Substitutions in an antibody Fv against a YdhG-like domain protein

The target was a YdhG-like domain-containing protein from the Terrabacteria group.

Target sequence (residues unprefixed): MPAQKKLSTVDEYIQSFPKEVQNALGKIRRTLHKAVPGAVETISYGIPCLKVDSRYLVYFAGWKNHISLYPIPSGTPAYRKKIADYVAGKGTLKFPLTESIPLDIVEDTVKLLLKDKKGALY

Starting Fv (heavy chain H:, light chain L:, each numbered sequentially): VH: QVQLVQSGAEVKKPGASVKVSCRASGYTFTIYAIHWVRQAPGQGLEWMGWSDPNNGETNYTQKFQGRVTLTTDTSINTAYMELSRLRPDDTAVYYCARLGYGETLTFTMDPWGQGTLVTVSS VL: QSVLTQPPSASGSPGQSVTISCTGTSNVIGSSNGISWYQHHPGKAPKLMIYEDSKRASGVPDRFSGSKSGNTASLTVSGLQAEDEADYYCNSEFSDHVWVFGGGTKLTVL

Predicted complex (target, then binder):
């Protein structure tokens, strides 16, 4: 059997994509770290993830034609309206590569996720 | 064709250990985590934990912490579940299942292995 | 005790519809991952039927449907057939990579 590629770091994950996807993932990555100082970066479920206080906070993933951000936090009606055109499935934001990545939404999302995690139980 | 094939049935005495294998084929093993789920006679499905072949990370329910060890060997695309200090109420069918997801990052258990009966009796 | 509560049994005659409920708290039922449903015939591997509350997995007949309202997810099996006799489990990821199954519902076809 041929050896399987191991994507143990976010750098390795990003490098596995074409340049356009790499650039988009890089913008997301930098925005998330700026919004959550002290977050620890890892690969979890095979996907780039930020952790805080040993808790999984947010996932981001590259695809052929878009970037995914998971999960969608609880939010105000204003936030829900702001993200409405990007919602995919039940809890994922999908950002087409044919458009500018709305980094303000990325920032708002992760800040809301952090708030949810501090209060989350079963 | 994605497939998980488990090792054969085992009979053990109380206090012993068992190690069940789950060999994957038809996909890139390091991308997806492996769940372990068991069903005792007359009981429902019970999630035990998962392991991530990409980085070796694991998570277990509190019930099994200290007794379960989940490992992977990426050179042979195989996941392992070892349960120690076996008790008669550990008698169950043990399943592996792949963590599945698509572009919406919706996480499922698909596919499943065929199951491994572990019988613990004197 | 599971945080997802299912009735222990359900039954129907061939051709009828049966609905199986799965009730939990809002943080479990309302998870971003949604609710999945698994069919389990004794002696076989469990099979994914429904994911994201209502989407059918590949190869699953359209007589299986899922829905969610409030803190209750539901699996409906219409046009009931003998082969539908099985155990059915709802499932969710309810906290940082921790997964839970409902207690299961034995569906009997009369």
């Amino acid at each position: 059997m041929p050896a399987q590629k191991k994507l143990s770091t976010v750098d390795e994950y990003i490098q596995s994509f074409p340049k356009e996807v790499q650039n988009a993932l890089g913008k997301i990555r930098r925005t998330l770290h700026k919004a959550v100082p002290g977050a620890v970066e890892t690969i979890s479920y095979g996907i780039p993830c930020l952790k805080v206080d040993s808790r999984y906070l947010v996932y981001f993933a590259g695809w052929k034609n878009h970037i995914s951000l998971y999960p969608i936090p609880s939010g105000t009606p204003a936030y829900r309206k702001k993200i409405a055109d990007y919602v995919a499935g039940k809890g994922t934001l999908k950002f087409p590569l044919t458009e500018s990545i709305p980094l303000d939404i990325v920032e708002d999302t992760v800040k809301l996720l952090l708030k949810d995690k501090k209060g989350a139980l079963y | 064709q994605v497939q998980l094939v488990q090792s054969g049935a085992e009979v053990k005495k109380p206090g012993a250990s068992v190690k069940v294998s789950c060999r994957a084929s038809g996909y890139t093993f390091t991308i997806y985590a492996i769940h372990w789920v068991r069903q005792a006679p007359g009981q429902g499905l019970e999630w035990m934990g998962w392991s991530d072949p990409n980085n070796g990370e694991t998570n277990y329910t509190q019930k099994f912490q200290g007794r379960v060890t989940l490992t992977t060997d990426t050179s042979i695309n195989t996941a392992y579940m070892e349960l120690s200090r076996l008790r008669p109420d550990d008698t169950a069918v043990y399943y592996c299942a792949r963590l599945g997801y698509g572009e919406t990052l919706t996480f499922t258990m698909d596919p499943w292995g065929q199951g491994t009966l572990v019988t613990v009796s004197s | 005790q599971s945080v997802l509560t299912q009735p222990p049994s359900a039954s129907g005659s061939p051709g009828q519809s049966v609905t199986i409920s799965c009730t939990g708290t809002s943080n479990v039922i309302g998870s971003s991952n949604g609710i999945s449903w698994y069919q389990h015939h004794p002696g076989k591997a469990p099979k994914l039927m429904i994911y994201e509350d209502s989407k059918r997995a590949s190869g699953v007949p359209d007589r299986f449907s899922g829905s969610k309202s409030g803190n209750t997810a539901s699996l409906t099996v219409s046009g009931l057939q003998a082969e539908d006799e099985a155990d059915y489990y709802c499932n969710s990821e309810f906290s940082d990579h921790v997964w839970v199954f409902g207690g299961g519902t034995k569906l009997t076809v009369l």

Every structure and outcome here was computed, and none was confirmed by experiment.

The first design combined H:N55Y, L:S32D, L:N33R and L:E93Q, and the predicted outcome was a loss of affinity. Originally, H:N55 hydrogen-bonded to the I43 backbone, L:S32 to the G91 backbone and L:E93 to Y45. The variant could not be placed reliably, so the cause was unclear, and the starting Fv remained the reference.

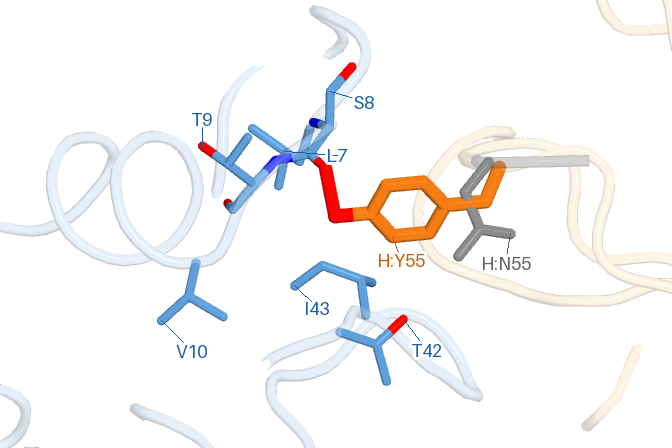
H:N55Y near T42 and I43, with the old side chain gray, the new one orange and target residues blue. Here and below, any dashes link polar atoms that lie close in one sampled model; the text counts only contacts that most of the models share.

With H:W50F, H:N54S, L:S32R and L:F94P, the Fv was predicted to associate more readily and became the reference. In CDR-H2, the smaller H:F50 ring settled against Y45, which tryptophan had only grazed, and H:S54 traded contacts with L7 and I43 for a hydrogen bond to the G46 backbone. In CDR-L1, L:R32 hydrogen-bonded to Y59. Any of these may have helped; L:P94 made no lasting contact.

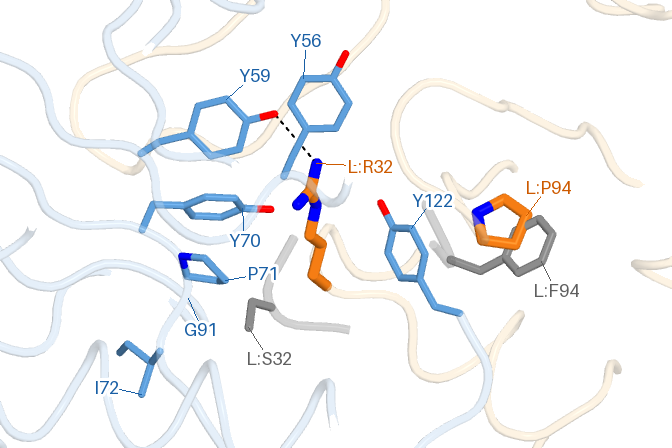
L:S32R and L:F94P with Y59, Y70 and G91.

My read on H:S54G with H:F107L was a large loss in predicted affinity. No dependable complex emerged, but glycine removed the hydroxyl available to G46, and leucine replaced a CDR-H3 ring that had lain against Y45, I47 and Y70.

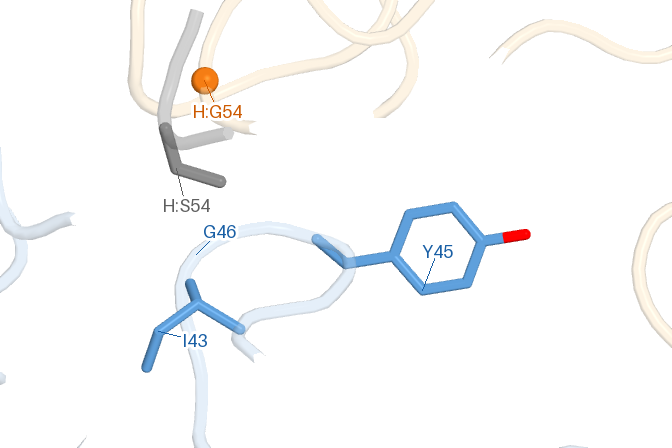
H:S54G with I43, Y45 and G46.

H:P53R, H:L105T, H:F107D and L:E93D gave a large computed loss and no trustworthy structure. H:L105 had rested on A61, S68 and Y70, so I suspected that polar replacements for it and H:F107 suited this aromatic-rich surface poorly.

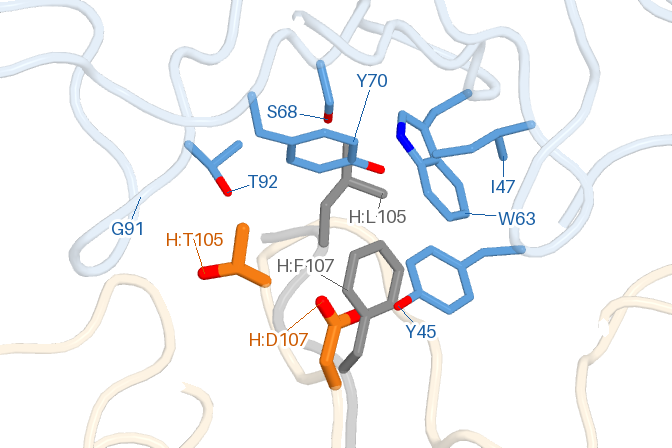
H:L105T and H:F107D with Y45, I47, S68 and Y70.

The variant with H:T28S and H:L105S was expected to bind less readily than the reference. H:S28 gained contact with Q4, but H:S105 gave up the leucine's packing and merely brushed T92, while neighbouring H:T104 lost its backbone hydrogen bond to T92. The missing hydrophobic bulk seemed the likelier cause.

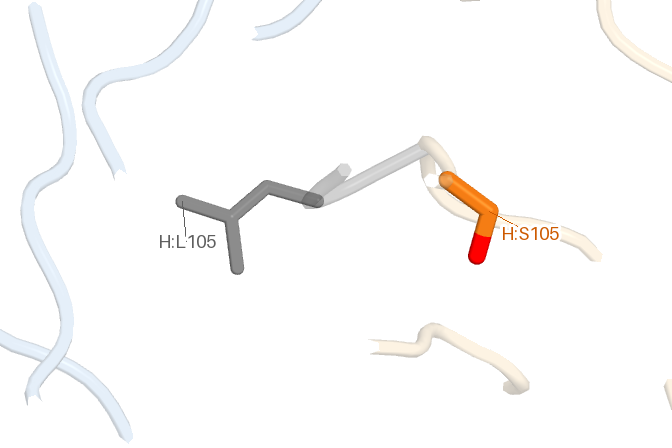
H:L105S, with the old binder superimposed on the new pose.

For H:T30V with L:E93V, I read the prediction as no real difference, and neither was kept. H:V30 in CDR-H1 still lay against K6, while L:V93 in CDR-L3 lost the hydrogen bond to Y45. New packing elsewhere, including H:A33 on Y45, may have compensated.

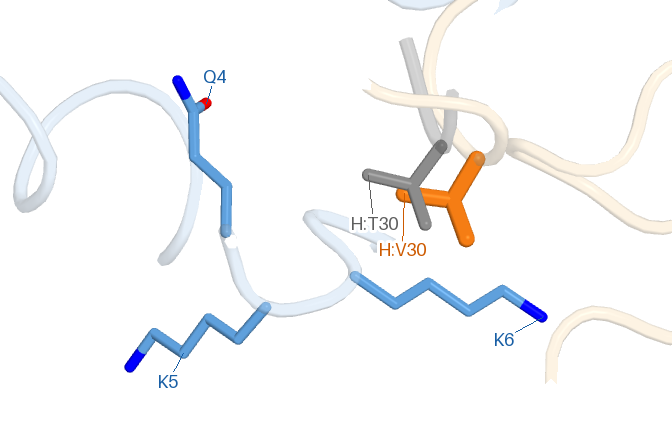
H:T30V with Q4, K5 and K6.

H:N59F and L:D96I brought a predicted gain of affinity, and both were carried forward. In CDR-H2, H:F59 reached Y56, where asparagine had made no stable contact. In CDR-L3, L:I96 surrendered a hydrogen bond to the Y56 backbone but stayed against that residue. More nonpolar surface around the tyrosine was a plausible explanation.

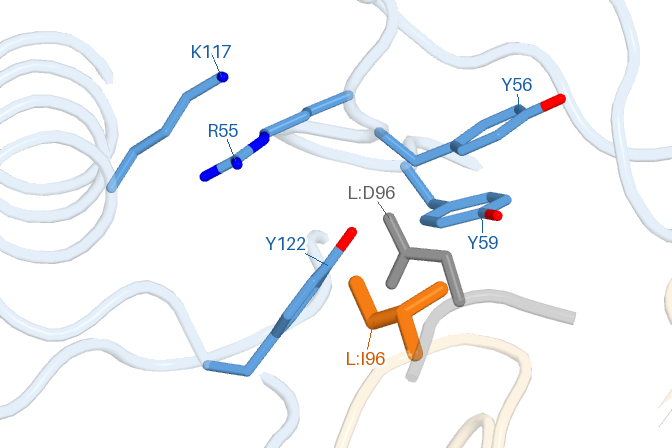
L:D96I with R55, Y56, Y59 and K117.

H:F29P alone was modelled to associate about as readily as the reference and was not retained. This CDR-H1 position lost its backbone hydrogen bond to Q4, while H:I31 picked up Q4 and K6, suggesting that contacts with the target's N-terminus were interchangeable.

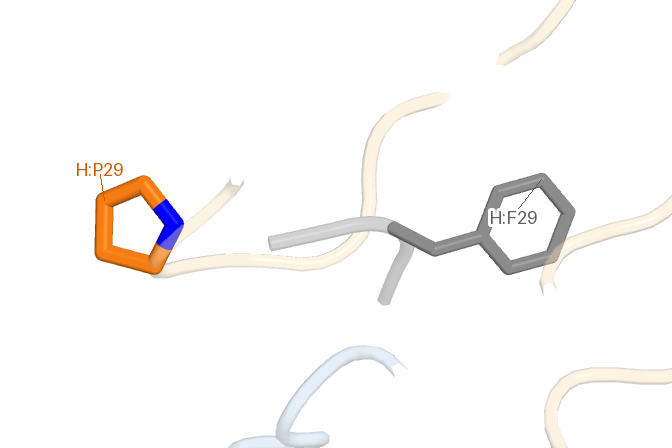
H:F29P, with the old binder overlaid on the new pose.

My reading of H:Y27P, H:F50W, H:L99F and H:G102I was a steep fall in predicted affinity. In CDR-H3, H:L99 had packed against Y45 and H:G102 had skimmed W63. Larger side chains might have crowded the loop, though without a credible complex that remained a guess.

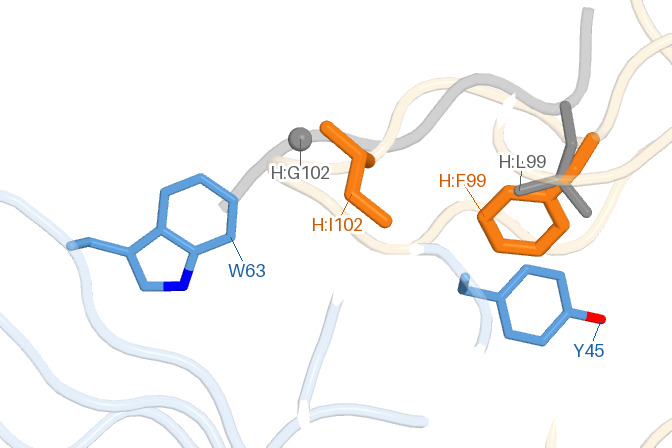
H:G102I and H:L99F with Y45 and W63.

For H:D52L, H:Y101I, H:F107I and L:W99L, the predicted outcome was a large loss. H:D52 in CDR-H2 and H:Y101 in CDR-H3 had both hydrogen-bonded to the Y45 backbone, which aliphatic side chains cannot do. Three aromatic side chains also disappeared, and the binding mode was left unresolved.

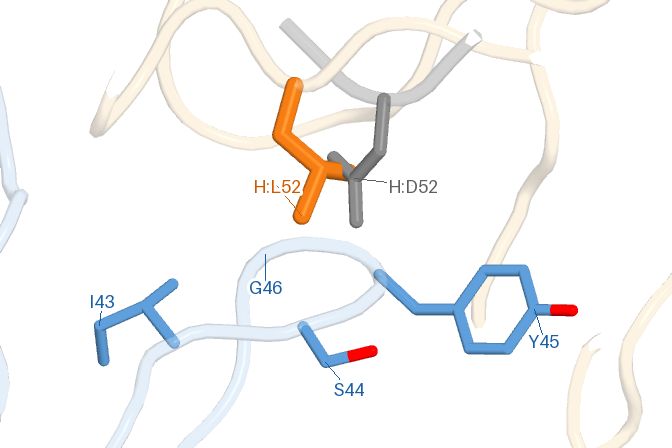
H:D52L with S44, Y45 and G46.

The design carrying H:I31F, H:S54N, H:L105Y and L:S95A was expected to bind far less readily. It had no reliable placement. Tyrosine may have been too large for the leucine's site against S68 and Y70, but the other substitutions altered residues touching G46 and Y122.

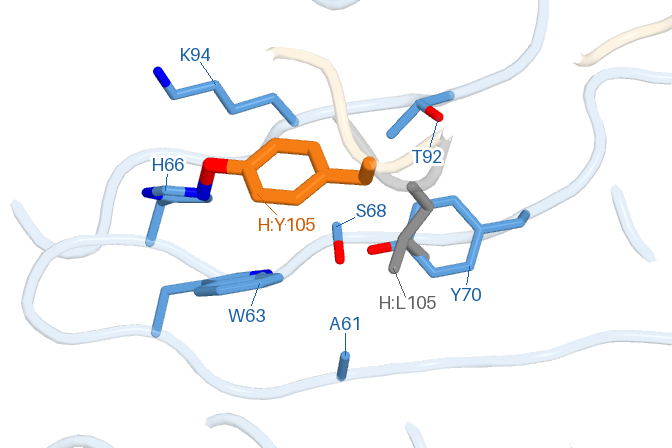
H:L105Y with A61, W63, S68 and Y70.

I read H:L99M, H:E103I, L:R32M and L:E52H as a large predicted loss. H:E103 in CDR-H3 had lain against W63 and H66, L:R32 against Y70 and P71, and L:E52 in CDR-L2 against G89 and K90. With three charged residues replaced and no convincing structure, I could not apportion the effect.

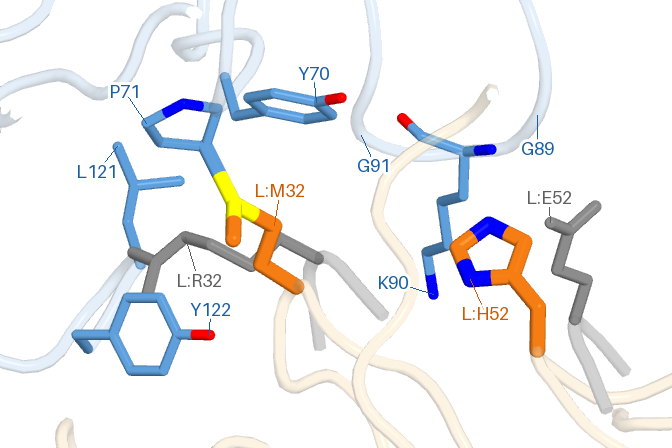
L:R32M and L:E52H with Y70, P71, G89 and K90.

H:E103L with L:N33V produced a sharp drop in computed affinity. The new geometry was uncertain, but L:N33 had only brushed Y70 and K90, which pointed towards H:E103. Its carboxylate may have suited the polar ring edges of W63 and H66 better than a branched hydrocarbon.

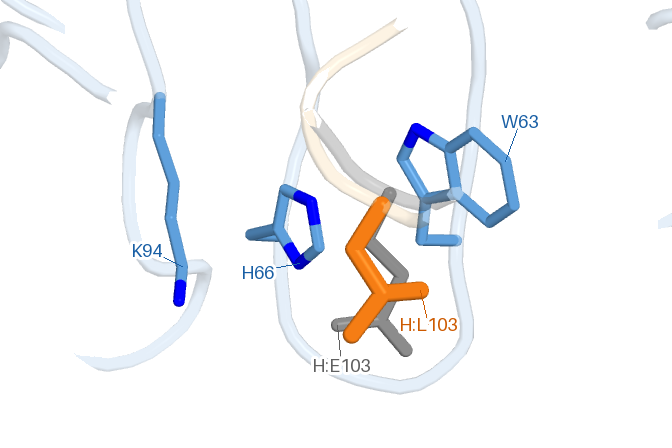
H:E103L with W63, H66 and K94.

With H:F29W, H:D52R, H:F107Y and L:D53N, the Fv was predicted to associate much less readily. Arginine reversed the charge beside the Y45 backbone, tyrosine added a hydroxyl to the ring contacting Y45 and Y70, and L:N53 could not keep the salt bridge to K90. No dependable model separated these possibilities.

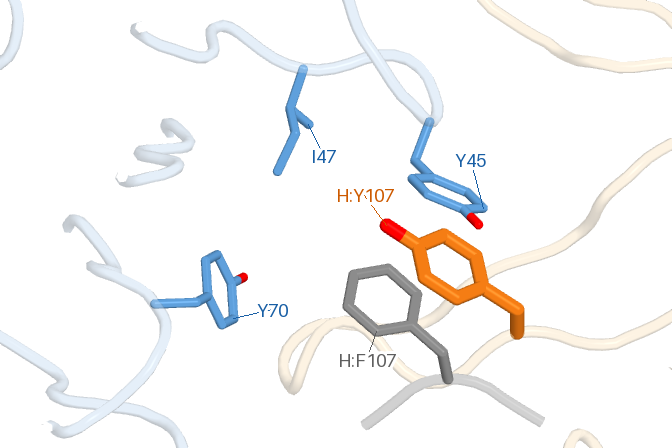
H:F107Y with Y45, I47 and Y70.

My read on H:Y101V with H:E103I was a large loss of expected affinity. The complex was poorly defined, but valine lacked the tyrosine's ring for I47 and its hydroxyl for the Y45 backbone. Two beta-branched residues might also have distorted CDR-H3.

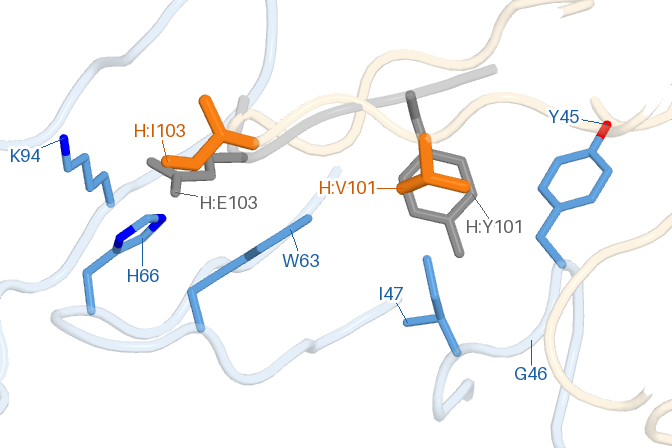
H:E103I and H:Y101V with Y45, I47, W63 and H66.

H:M109F alone gave a predicted gain and became the reference. Neither side chain at this CDR-H3 position held a target contact. Elsewhere, H:D52 and H:S54 gained contacts with Y45, while L:E93 lost its bond to Y45 and L:S95 left Y122. I inferred an indirect effect, perhaps through packing at the loop's base.

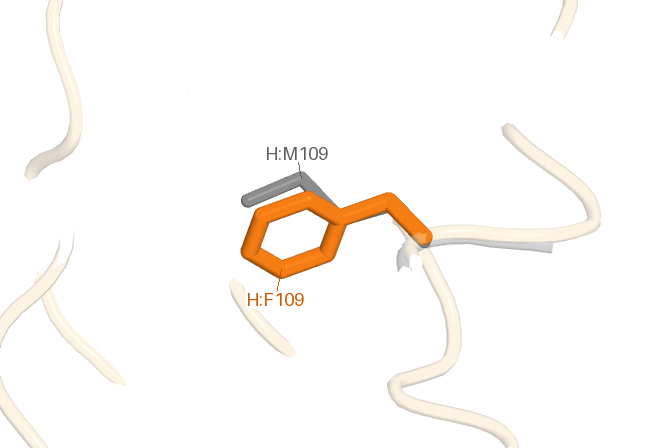
H:M109F in close-up.

The variant with H:F29L, H:G100F and L:R32T was modelled to bind more readily than the reference and replaced it. L:T32 kept the arginine's P71 contact and backbone bond to G91, and now hydrogen-bonded to Y70. Neither H:L29 nor H:F100 steadily touched the target, but either could have shaped its loop, so threonine could not take sole credit.

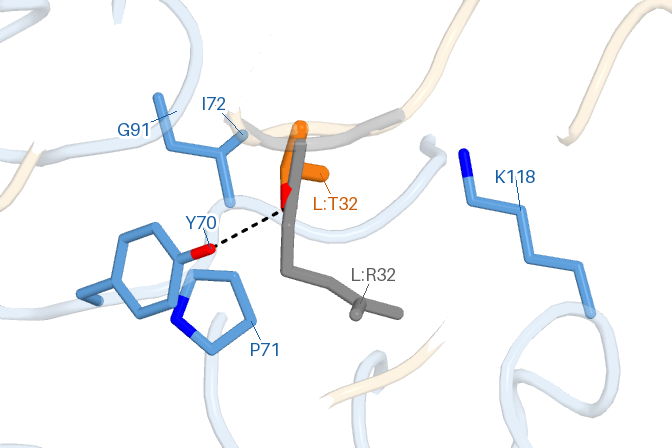
L:R32T with Y70, P71 and G91.

That design was the best overall, with a confidently modelled interface and far better predicted binding than the start. It carried H:F29L, H:W50F, H:N54S, H:N59F, H:G100F, H:M109F, L:S32T, L:F94P and L:D96I.

Final Fv: VH: QVQLVQSGAEVKKPGASVKVSCRASGYTLTIYAIHWVRQAPGQGLEWMGFSDPSNGETFYTQKFQGRVTLTTDTSINTAYMELSRLRPDDTAVYYCARLFYGETLTFTFDPWGQGTLVTVSS VL: QSVLTQPPSASGSPGQSVTISCTGTSNVIGSTNGISWYQHHPGKAPKLMIYEDSKRASGVPDRFSGSKSGNTASLTVSGLQAEDEADYYCNSEPSIHVWVFGGGTKLTVL

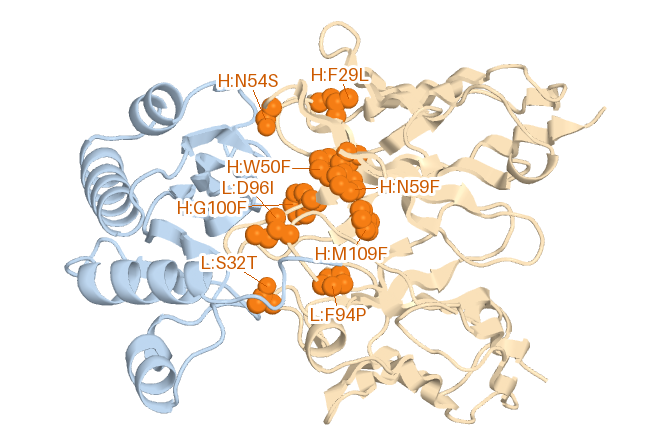
The final complex, with the target pale blue, the binder pale orange and side chains that differ from the start as orange spheres.

The predictions favored a binder that covered Y45, Y56 and Y70 with nonpolar surface and hydrogen-bonded to the nearby backbone. CDR-H3 carried the centre, with leucines at H:99 and H:105, tyrosine at H:101, phenylalanine at H:107, and glutamate at H:103 against W63 and H66. Short polar side chains at H:52, H:54 and H:55 suited the backbone from I43 to G46. On the light chain, the favored arrangement had a small hydroxyl residue at L:32 beside Y70, an acid at L:53 for K90, a hydrophobe at L:96 against Y56, and the unvaried L:H97 bonding to S44 and Y59. Phenylalanine at H:109, behind the interface, was the only predicted gain isolated to one substitution.

The predictions tolerated changes at H:29, H:30 and, with valine, L:93. They disfavored designs that replaced H:D52, H:L99 or H:F107, put aliphatic residues at H:101 or H:103, or made H:105 smaller and polar or larger and aromatic. Those substitutions always came with others, so the case for avoiding each rested on recurrence.